# Fitting a nanobody to a helix and strand surface

The site on the bacterial UPF0250 protein HMPREF0551_2012 poses a mixed chemical problem. Charged helical side chains lie beside hydrophobic ones, while nearby loop and strand segments expose polar backbone. A binder must cover the greasy surface without leaving buried polar groups unpaired.

Target sequence: MTDPKHPEHLTNEAVPAEPSAVDPLQFPMEFPLKVMGKNEPGFTETIADVLGRHIADFDPKTLDVRHSKGGNYLSLTATFTAHSRQQLDDLYRELSALPQVSYLI

Starting nanobody (VHH): EVQLLESGGGEVQPGGSLRLSCAASGFTFSDYMMHWYRQAPGKQREWVSTILLNGNTNYAESVKGRFTISRDNAKNTLYLQMSSLRAEDTAVYYCARSTGPGGLPDVWGQGTLVTVKP

In silico complex, binder last:
Amino acid sequence: MTDPKHPEHLTNEAVPAEPSAVDPLQFPMEFPLKVMGKNEPGFTETIADVLGRHIADFDPKTLDVRHSKGGNYLSLTATFTAHSRQQLDDLYRELSALPQVSYLI
Amino acid sequence: EVQLLESGGGEVQPGGSLRLSCAASGFTFSDYMMHWYRQAPGKQREWVSTILLNGNTNYAESVKGRFTISRDNAKNTLYLQMSSLRAEDTAVYYCARSTGPGGLPDVWGQGTLVTVKP
């Protein structure tokens, strides 16, 4: 059972750790984005709005929305075609600034 | 030029404490998520902690409750307060920045060595 204070998506096993002299991303690529926040009204809508401003043809119906085991957090997964490092950087910068975001990968 | 420079490493006894600093220059520090990673000899570099732009923090399970990440945007400095140190915490500690996925840093520091002696 996952500790409710540590959602199942906050483990170090999911984080790549390699320093590189070569850009590891080659665009375009299919990119899975995961974002978590407290299960409060408006969270999914807020995240979908940000995604729609950065992803051409984003369809909010394609978000995979899951609850943490304790129900206190929402985990949203968006899989989309990323076209550049700048697109990803701008998207992650905006999401990471949102006070509602607890975890972003 | 974009640079990250870690300091504060050294030798410490088990149960001891250290505070690592990472001085950033050449970029707008407050626009970036910041991370600590570590690499023990012969092992892959592993994620330790992340601080988001909103100030929320995340920790690897192995360090949770013992390490605290923080940042001072006015001083362009990232910190890692380490306490209750164990032999398995011995590693070179790196700070890193990213705006992409949390585990995909684009700039790294040179590292600072932390040795927890038995």
């Amino acid at each position: 059972m996952t500790d409710p204070k540590h959602p199942e998506h906050l483990t170090n096993e999911a984080v790549p750790a390699e320093p590189s002299a070569v850009d590891p991303l080659q665009f375009p690529m299919e990119f899975p984005l995961k974002v978590m926040g407290k299960n409060e009204p408006g969270f999914t809508e807020t995240i979908a709005d940000v995604l729609g401003r950065h992803i051409a043809d984003f369809d909010p119906k394609t978000l995979d929305v899951r609850h943490s085991k304790g129900g206190n957090y929402l985990s949203l997964t968006a899989t989309f075609t990323a076209h550049s490092r700048q697109q990803l950087d701008d998207l992650y910068r905006e999401l990471s600034a949102l006070p509602q975001v607890s975890y972003l990968i | 030029e974009v640079q990250l420079l870690e300091s504060g490493g050294g030798e410490v006894q088990p149960g001891g404490s250290l505070r690592l600093s990472c001085a950033a220059s050449g970029f707008t520090f407050s626009d970036y998520m910041m991370h600590w990673y570590r690499q023990a000899p012969g092992k892959q570099r592993e994620w330790v902690s992340t601080i988001l732009l909103n100030g929320n923090t995340n920790y690897a399970e192995s360090v949770k409750g013992r390490f605290t990440i923080s940042r001072d945007n006015a001083k362009n400095t990232l910190y890692l307060q380490m306490s209750s140190l164990r032999a398995e915490d011995t590693a070179v500690y790196y700070c890193a920045r990213s705006t992409g996925p949390g585990g995909l840093p684009d700039v790294w520091g040179q590292g600072t060595l932390v040795t927890v002696k038995p």

Every structure and binding outcome here is computed rather than measured. Residues are numbered sequentially along each chain, without an antibody numbering scheme. All substitutions are in the binder, and the starting design is the first running best.

## N58->D

Would N58->D be a step backward for this binder? Yes, predicted binding worsens. In CDR2, N58 hydrogen-bonds to the backbone of target S102 and rests against target Y103. The variant has no reliable pose. Aspartate lacks the amide's hydrogen-bond donor, which may be what this backbone needs.

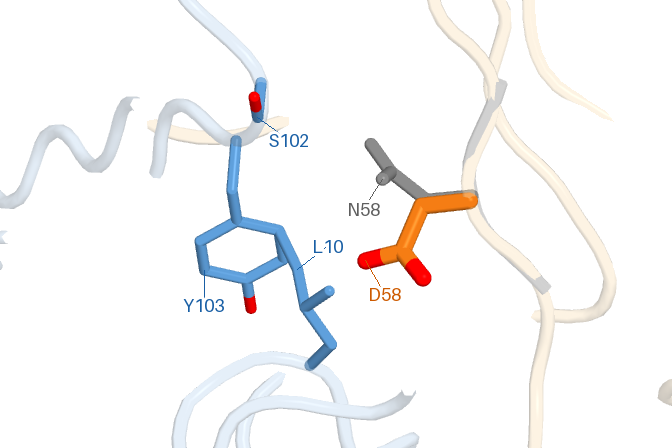
N58->D is overlaid on the earlier pose, with the old side chain gray, the new one orange and target L10, S102 and Y103 blue. Dashes in these pictures mark polar contacts in a single prediction; some don't hold up in repeat predictions, and the text doesn't count them.

## G100->P

Would G100->P be preferred over the running best? No, the running best is predicted to bind far better. In CDR3, G100 makes a backbone hydrogen bond to target D89, whereas the proline variant cannot be placed confidently. The loop may need glycine's small size or backbone freedom.

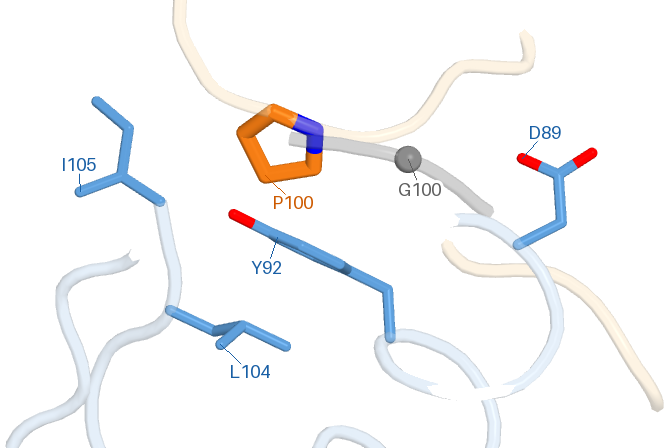
G100->P is overlaid on the earlier pose near target D89 and Y92.

## T99->P

Does T99->P hold onto the target as well as before? No, it is expected to hold less well. T99 in CDR3 touches and hydrogen-bonds to target D89. With proline, the pose is uncertain, and losing the hydroxyl beside that acid is one plausible cause.

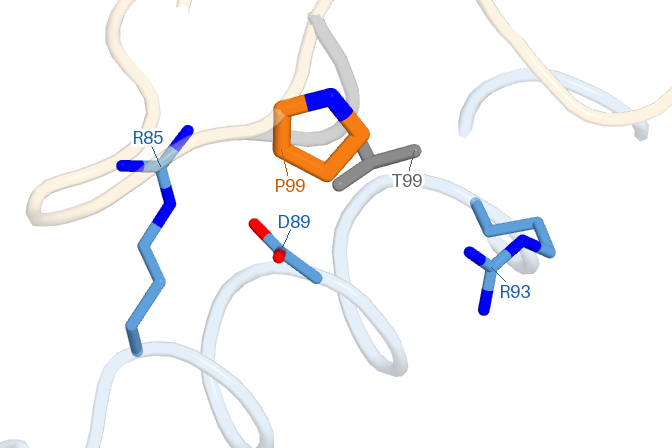
T99->P is overlaid on the earlier pose near target R85, D89 and R93.

## D31->Y

True or false: D31->Y changes predicted binding very little? True. D31 in CDR1 has a backbone hydrogen bond to target R93, which tyrosine only grazes. Binder L53 also loses its backbone-to-backbone bond with target S96. The contacts do not explain why these losses are tolerated, and D31 stays.

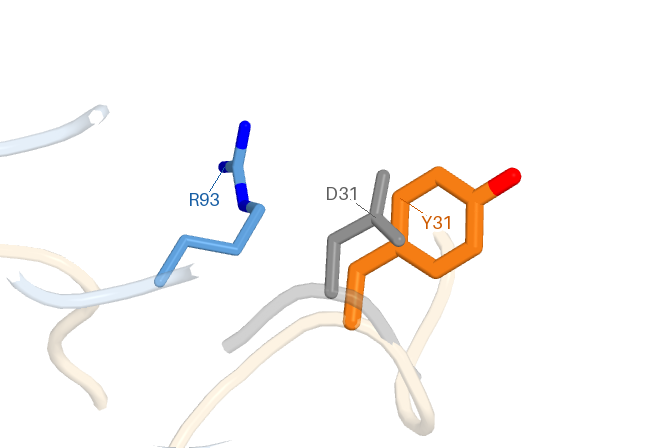
D31->Y is shown beside target R93.

## L53->I

Is L53->I an upgrade or a downgrade? A predicted upgrade, and it enters the running best. Both CDR2 residues lie against target R93, S96 and A97 and make the same backbone hydrogen bonds with S96. The pose shifts, and binder N54 gains packing against target S96. Isoleucine branches nearer the backbone, which may seat the loop better on this helix.

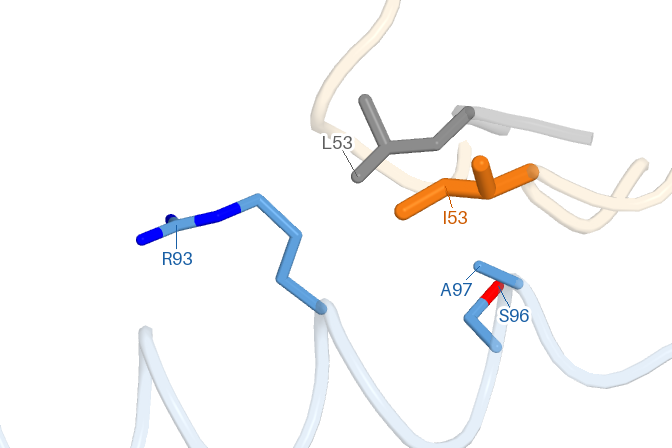
L53->I is shown with target R93, S96 and A97.

## G100->T

Where does G100->T stand relative to the running best? Far behind in predicted binding. Binder G100 now only brushes target Y92, yet threonine leaves no dependable pose. The bond to target D89 is already absent, so crowding or backbone strain seems the likelier cause.

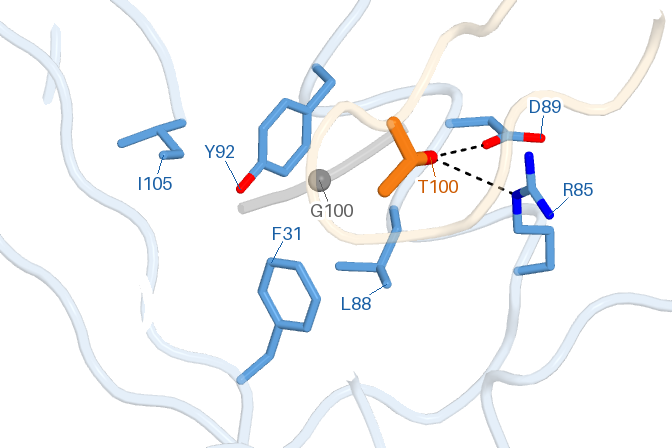
G100->T is shown with target R85, L88, D89 and Y92.

## T99->D

Would T99->D be a step backward? Yes, modelled binding worsens. Binder T99 now makes only glancing contact with target R85, D89 and Y92, and the variant's placement is unresolved. Like proline, aspartate removes the hydroxyl, and its charge may also repel target D89.

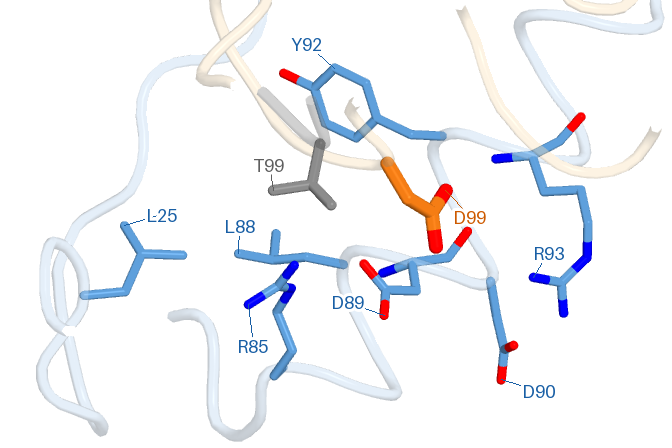
T99->D is overlaid on the earlier pose near target R85, D89 and Y92.

## R97->E

Would R97->E be preferred for engaging the target? No, the running best is computed to bind better. Neither residue at this CDR3 position touches the target consistently. The pose moves, with binder P101 gaining contact with target L25 and binder N54 losing its packing against target S96. The charge reversal may act indirectly, through loop shape.

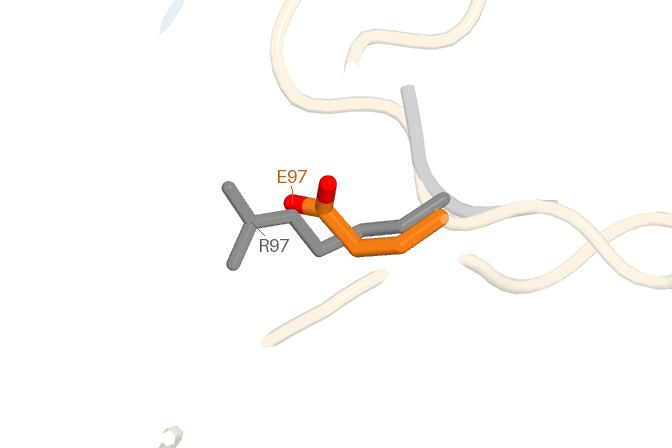
R97->E is shown with the old binder overlaid on the new pose and no target residue close enough to draw.

## P101->L

Does P101->L hold on as well as before? No, its predicted hold is weaker. P101 in CDR3 sits against the aromatic rings of target F31 and Y92. In a shifted pose, leucine meets target L25 and R85 instead. Binder D31 and T99 regain hydrogen bonds to target R93 and D89, respectively, but these apparently cannot replace proline's fit or rigidity.

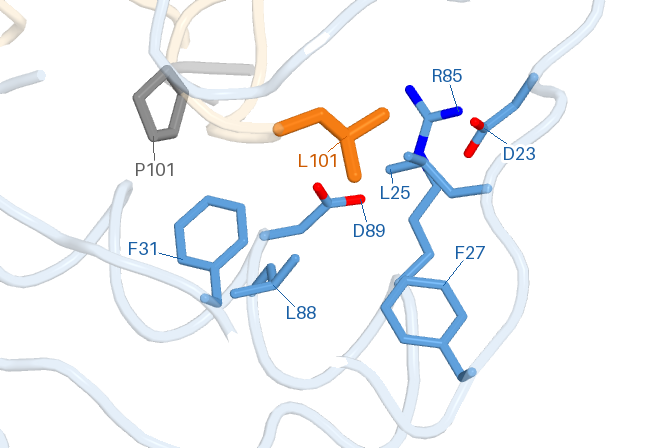
P101->L is shown near target L25, F31 and R85, with the old binder overlaid on the new pose.

## L52->Y

True or false: L52->Y makes little difference? False, predicted binding deteriorates sharply. L52 in CDR2 makes a hydrophobic contact with target V101, while tyrosine yields no trustworthy arrangement. Its larger, hydroxyl-tipped ring probably fits this spot poorly.

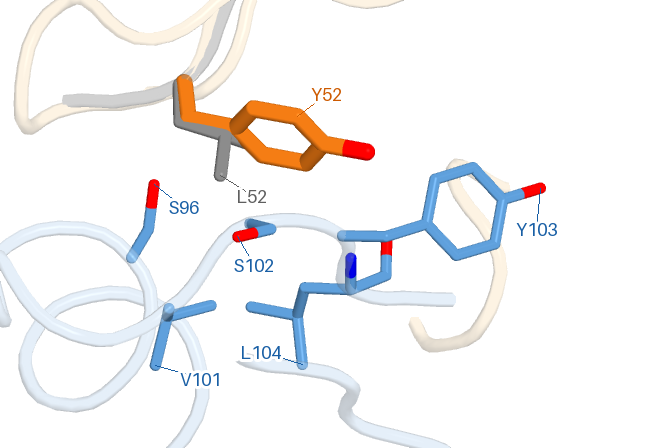
L52->Y is overlaid on the earlier pose near target S96, V101 and L104.

## G102->P

Is G102->P an upgrade or a downgrade? A large predicted upgrade, and it joins I53 in the running best. G102 in CDR3 has no lasting target contact, whereas proline nestles against target Y92, L104 and I105. As the pose shifts, binder G100 and binder L104 gain backbone hydrogen bonds to target D89 and R85, respectively. Proline's nonpolar ring plausibly covers the hydrophobic patch while stiffening the loop in a useful shape.

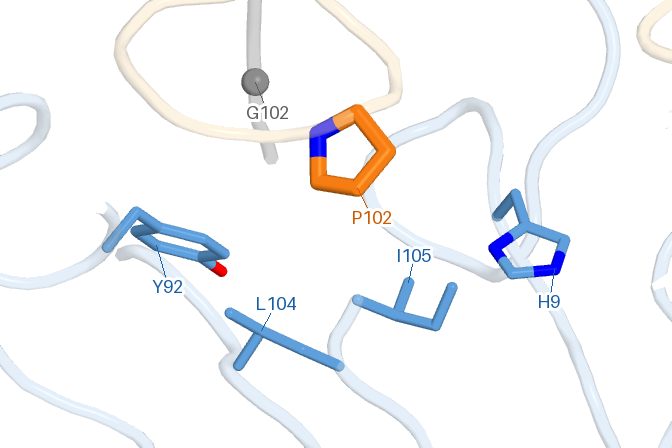
G102->P is shown near target Y92, L104 and I105, with the old binder overlaid on the new pose.

## G103->Y

Where does G103->Y stand against the running best? Level in predicted binding. G103 in CDR3 makes no regular contact, while tyrosine reaches target L10 and I105. The added packing may be offset by lost backbone freedom, and the substitution is not kept.

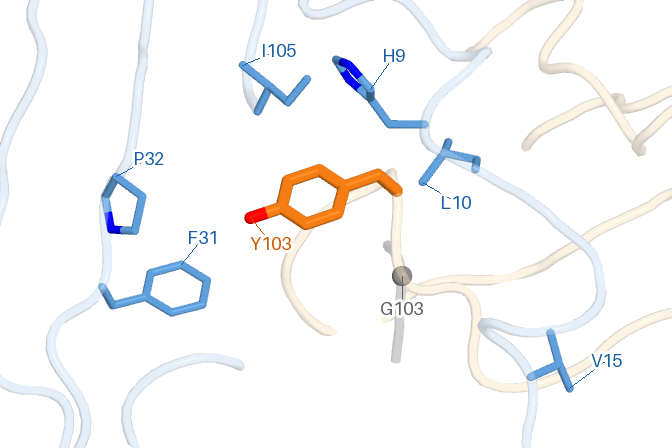
G103->Y is shown with target L10, F31 and I105.

## G103->F

Would G103->F be a step backward? No, the prediction is more like standing still. Phenylalanine shifts the pose and adds contacts with target F31 and I105 that glycine lacks. Either aromatic ring seems to find room without a net benefit, so binder G103 stays.

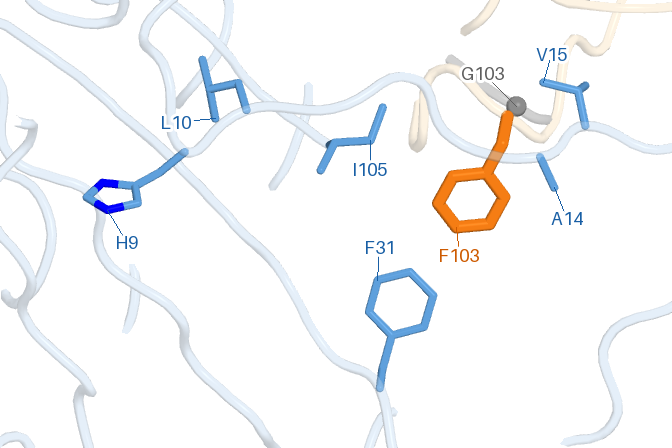
G103->F is shown with target L10, F31 and I105.

## P101->L alongside P102

Would P101->L be preferred now that its neighbor is proline? No, the running best is predicted to bind better. Leucine keeps proline's contacts with target F31, L88 and Y92 and adds R85. Binder T99 gains a hydrogen bond to target D89, but binder G100 loses its own, and binder M33 parts from target Y92. Setbacks in both backgrounds suggest that proline's shape matters more than leucine's reach.

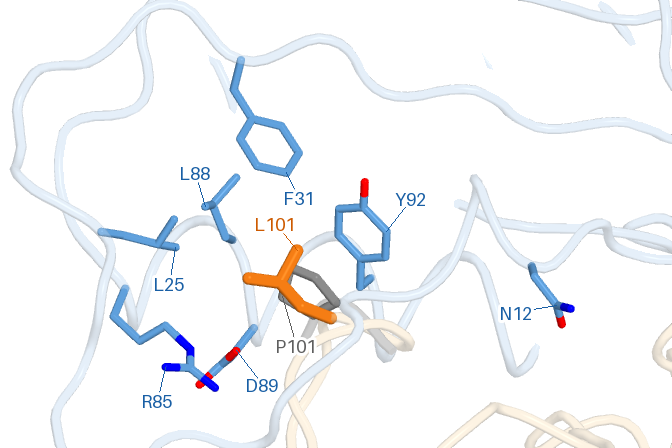
P101->L is shown with target F31, R85, L88 and Y92.

## I53->F

Does I53->F hold on as well as before? No, its modelled hold is much weaker. Phenylalanine still meets target R93, S96 and A97 but loses the backbone hydrogen bond to S96. In the altered pose, binder M33 and L52 lose their packing against target Y92 and V101, respectively, although binder T99 gains a hydrogen bond to target D89. Bulkier than leucine or isoleucine, the ring may pry neighboring contacts apart.

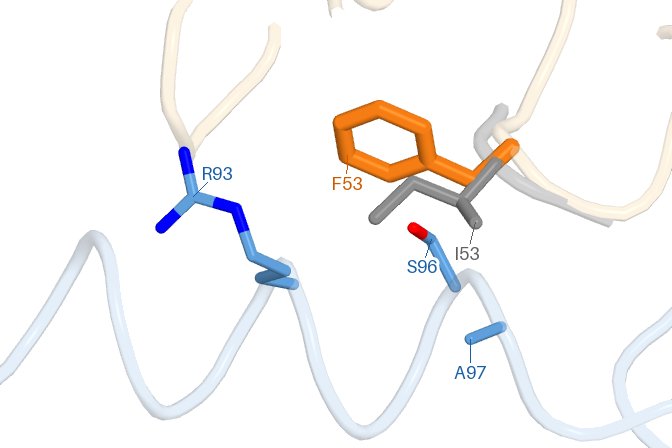
I53->F is shown with target R93, S96 and A97.

## G100->I

True or false: G100->I changes binding very little? False, computed binding deteriorates greatly. Isoleucine trades glycine's backbone bond to target D89 for packing against target R85 and L88. The pose shifts, and binder T99 gains a hydrogen bond to target D89. Binder P101 moves from target F31 to I105, while binder P102 loses target Y92 and I105. As with proline and threonine, replacing this glycine probably distorts the loop.

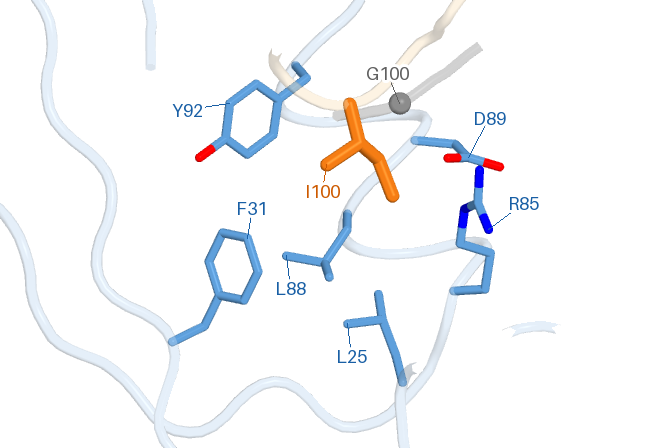
G100->I is shown with target R85, L88, D89 and Y92.

## L53->I/G102->P

The best design overall carries L53->I/G102->P. It is predicted to bind far better than the start, with a confidently modelled interface.

Final sequence: EVQLLESGGGEVQPGGSLRLSCAASGFTFSDYMMHWYRQAPGKQREWVSTILINGNTNYAESVKGRFTISRDNAKNTLYLQMSSLRAEDTAVYYCARSTGPPGLPDVWGQGTLVTVKP

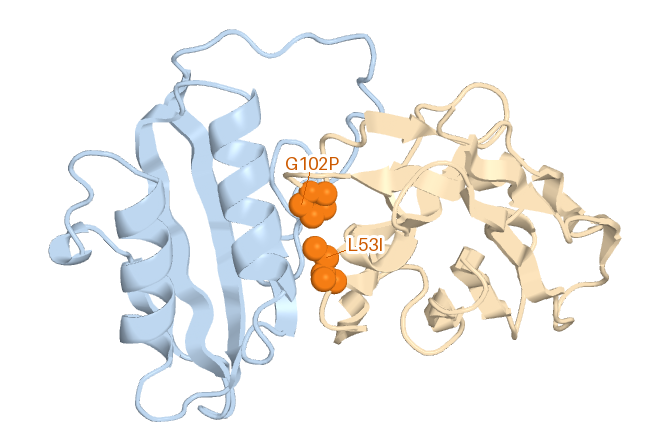
The whole final complex shows the target in pale blue, the binder in pale orange and the L53->I/G102->P side chains as orange spheres.

## What this target wants from a binder

In CDR2, the predictions favor aliphatic side chains: L52 against target V101, and I53 against target R93, S96 and A97. Binder N54, N56 and N58 supply neutral amides that hydrogen-bond to the target backbone, though only N58 is tested by substitution. In CDR1, M33, also untested, covers target Y92, S96 and L104.

In CDR3, they favor threonine at 99 and glycine at 100 beside target D89, followed by prolines at 101 and 102 over target F31, L88, Y92, L104 and I105.

They disfavor aromatic bulk at binder positions 52 and 53, acids at 58, 97 and 99, proline at 99, leucine at 101 and every replacement tried at 100. Aromatic rings at 31 and 103 bring no predicted gain, so added bulk or contact alone is a poor reason to keep a substitution.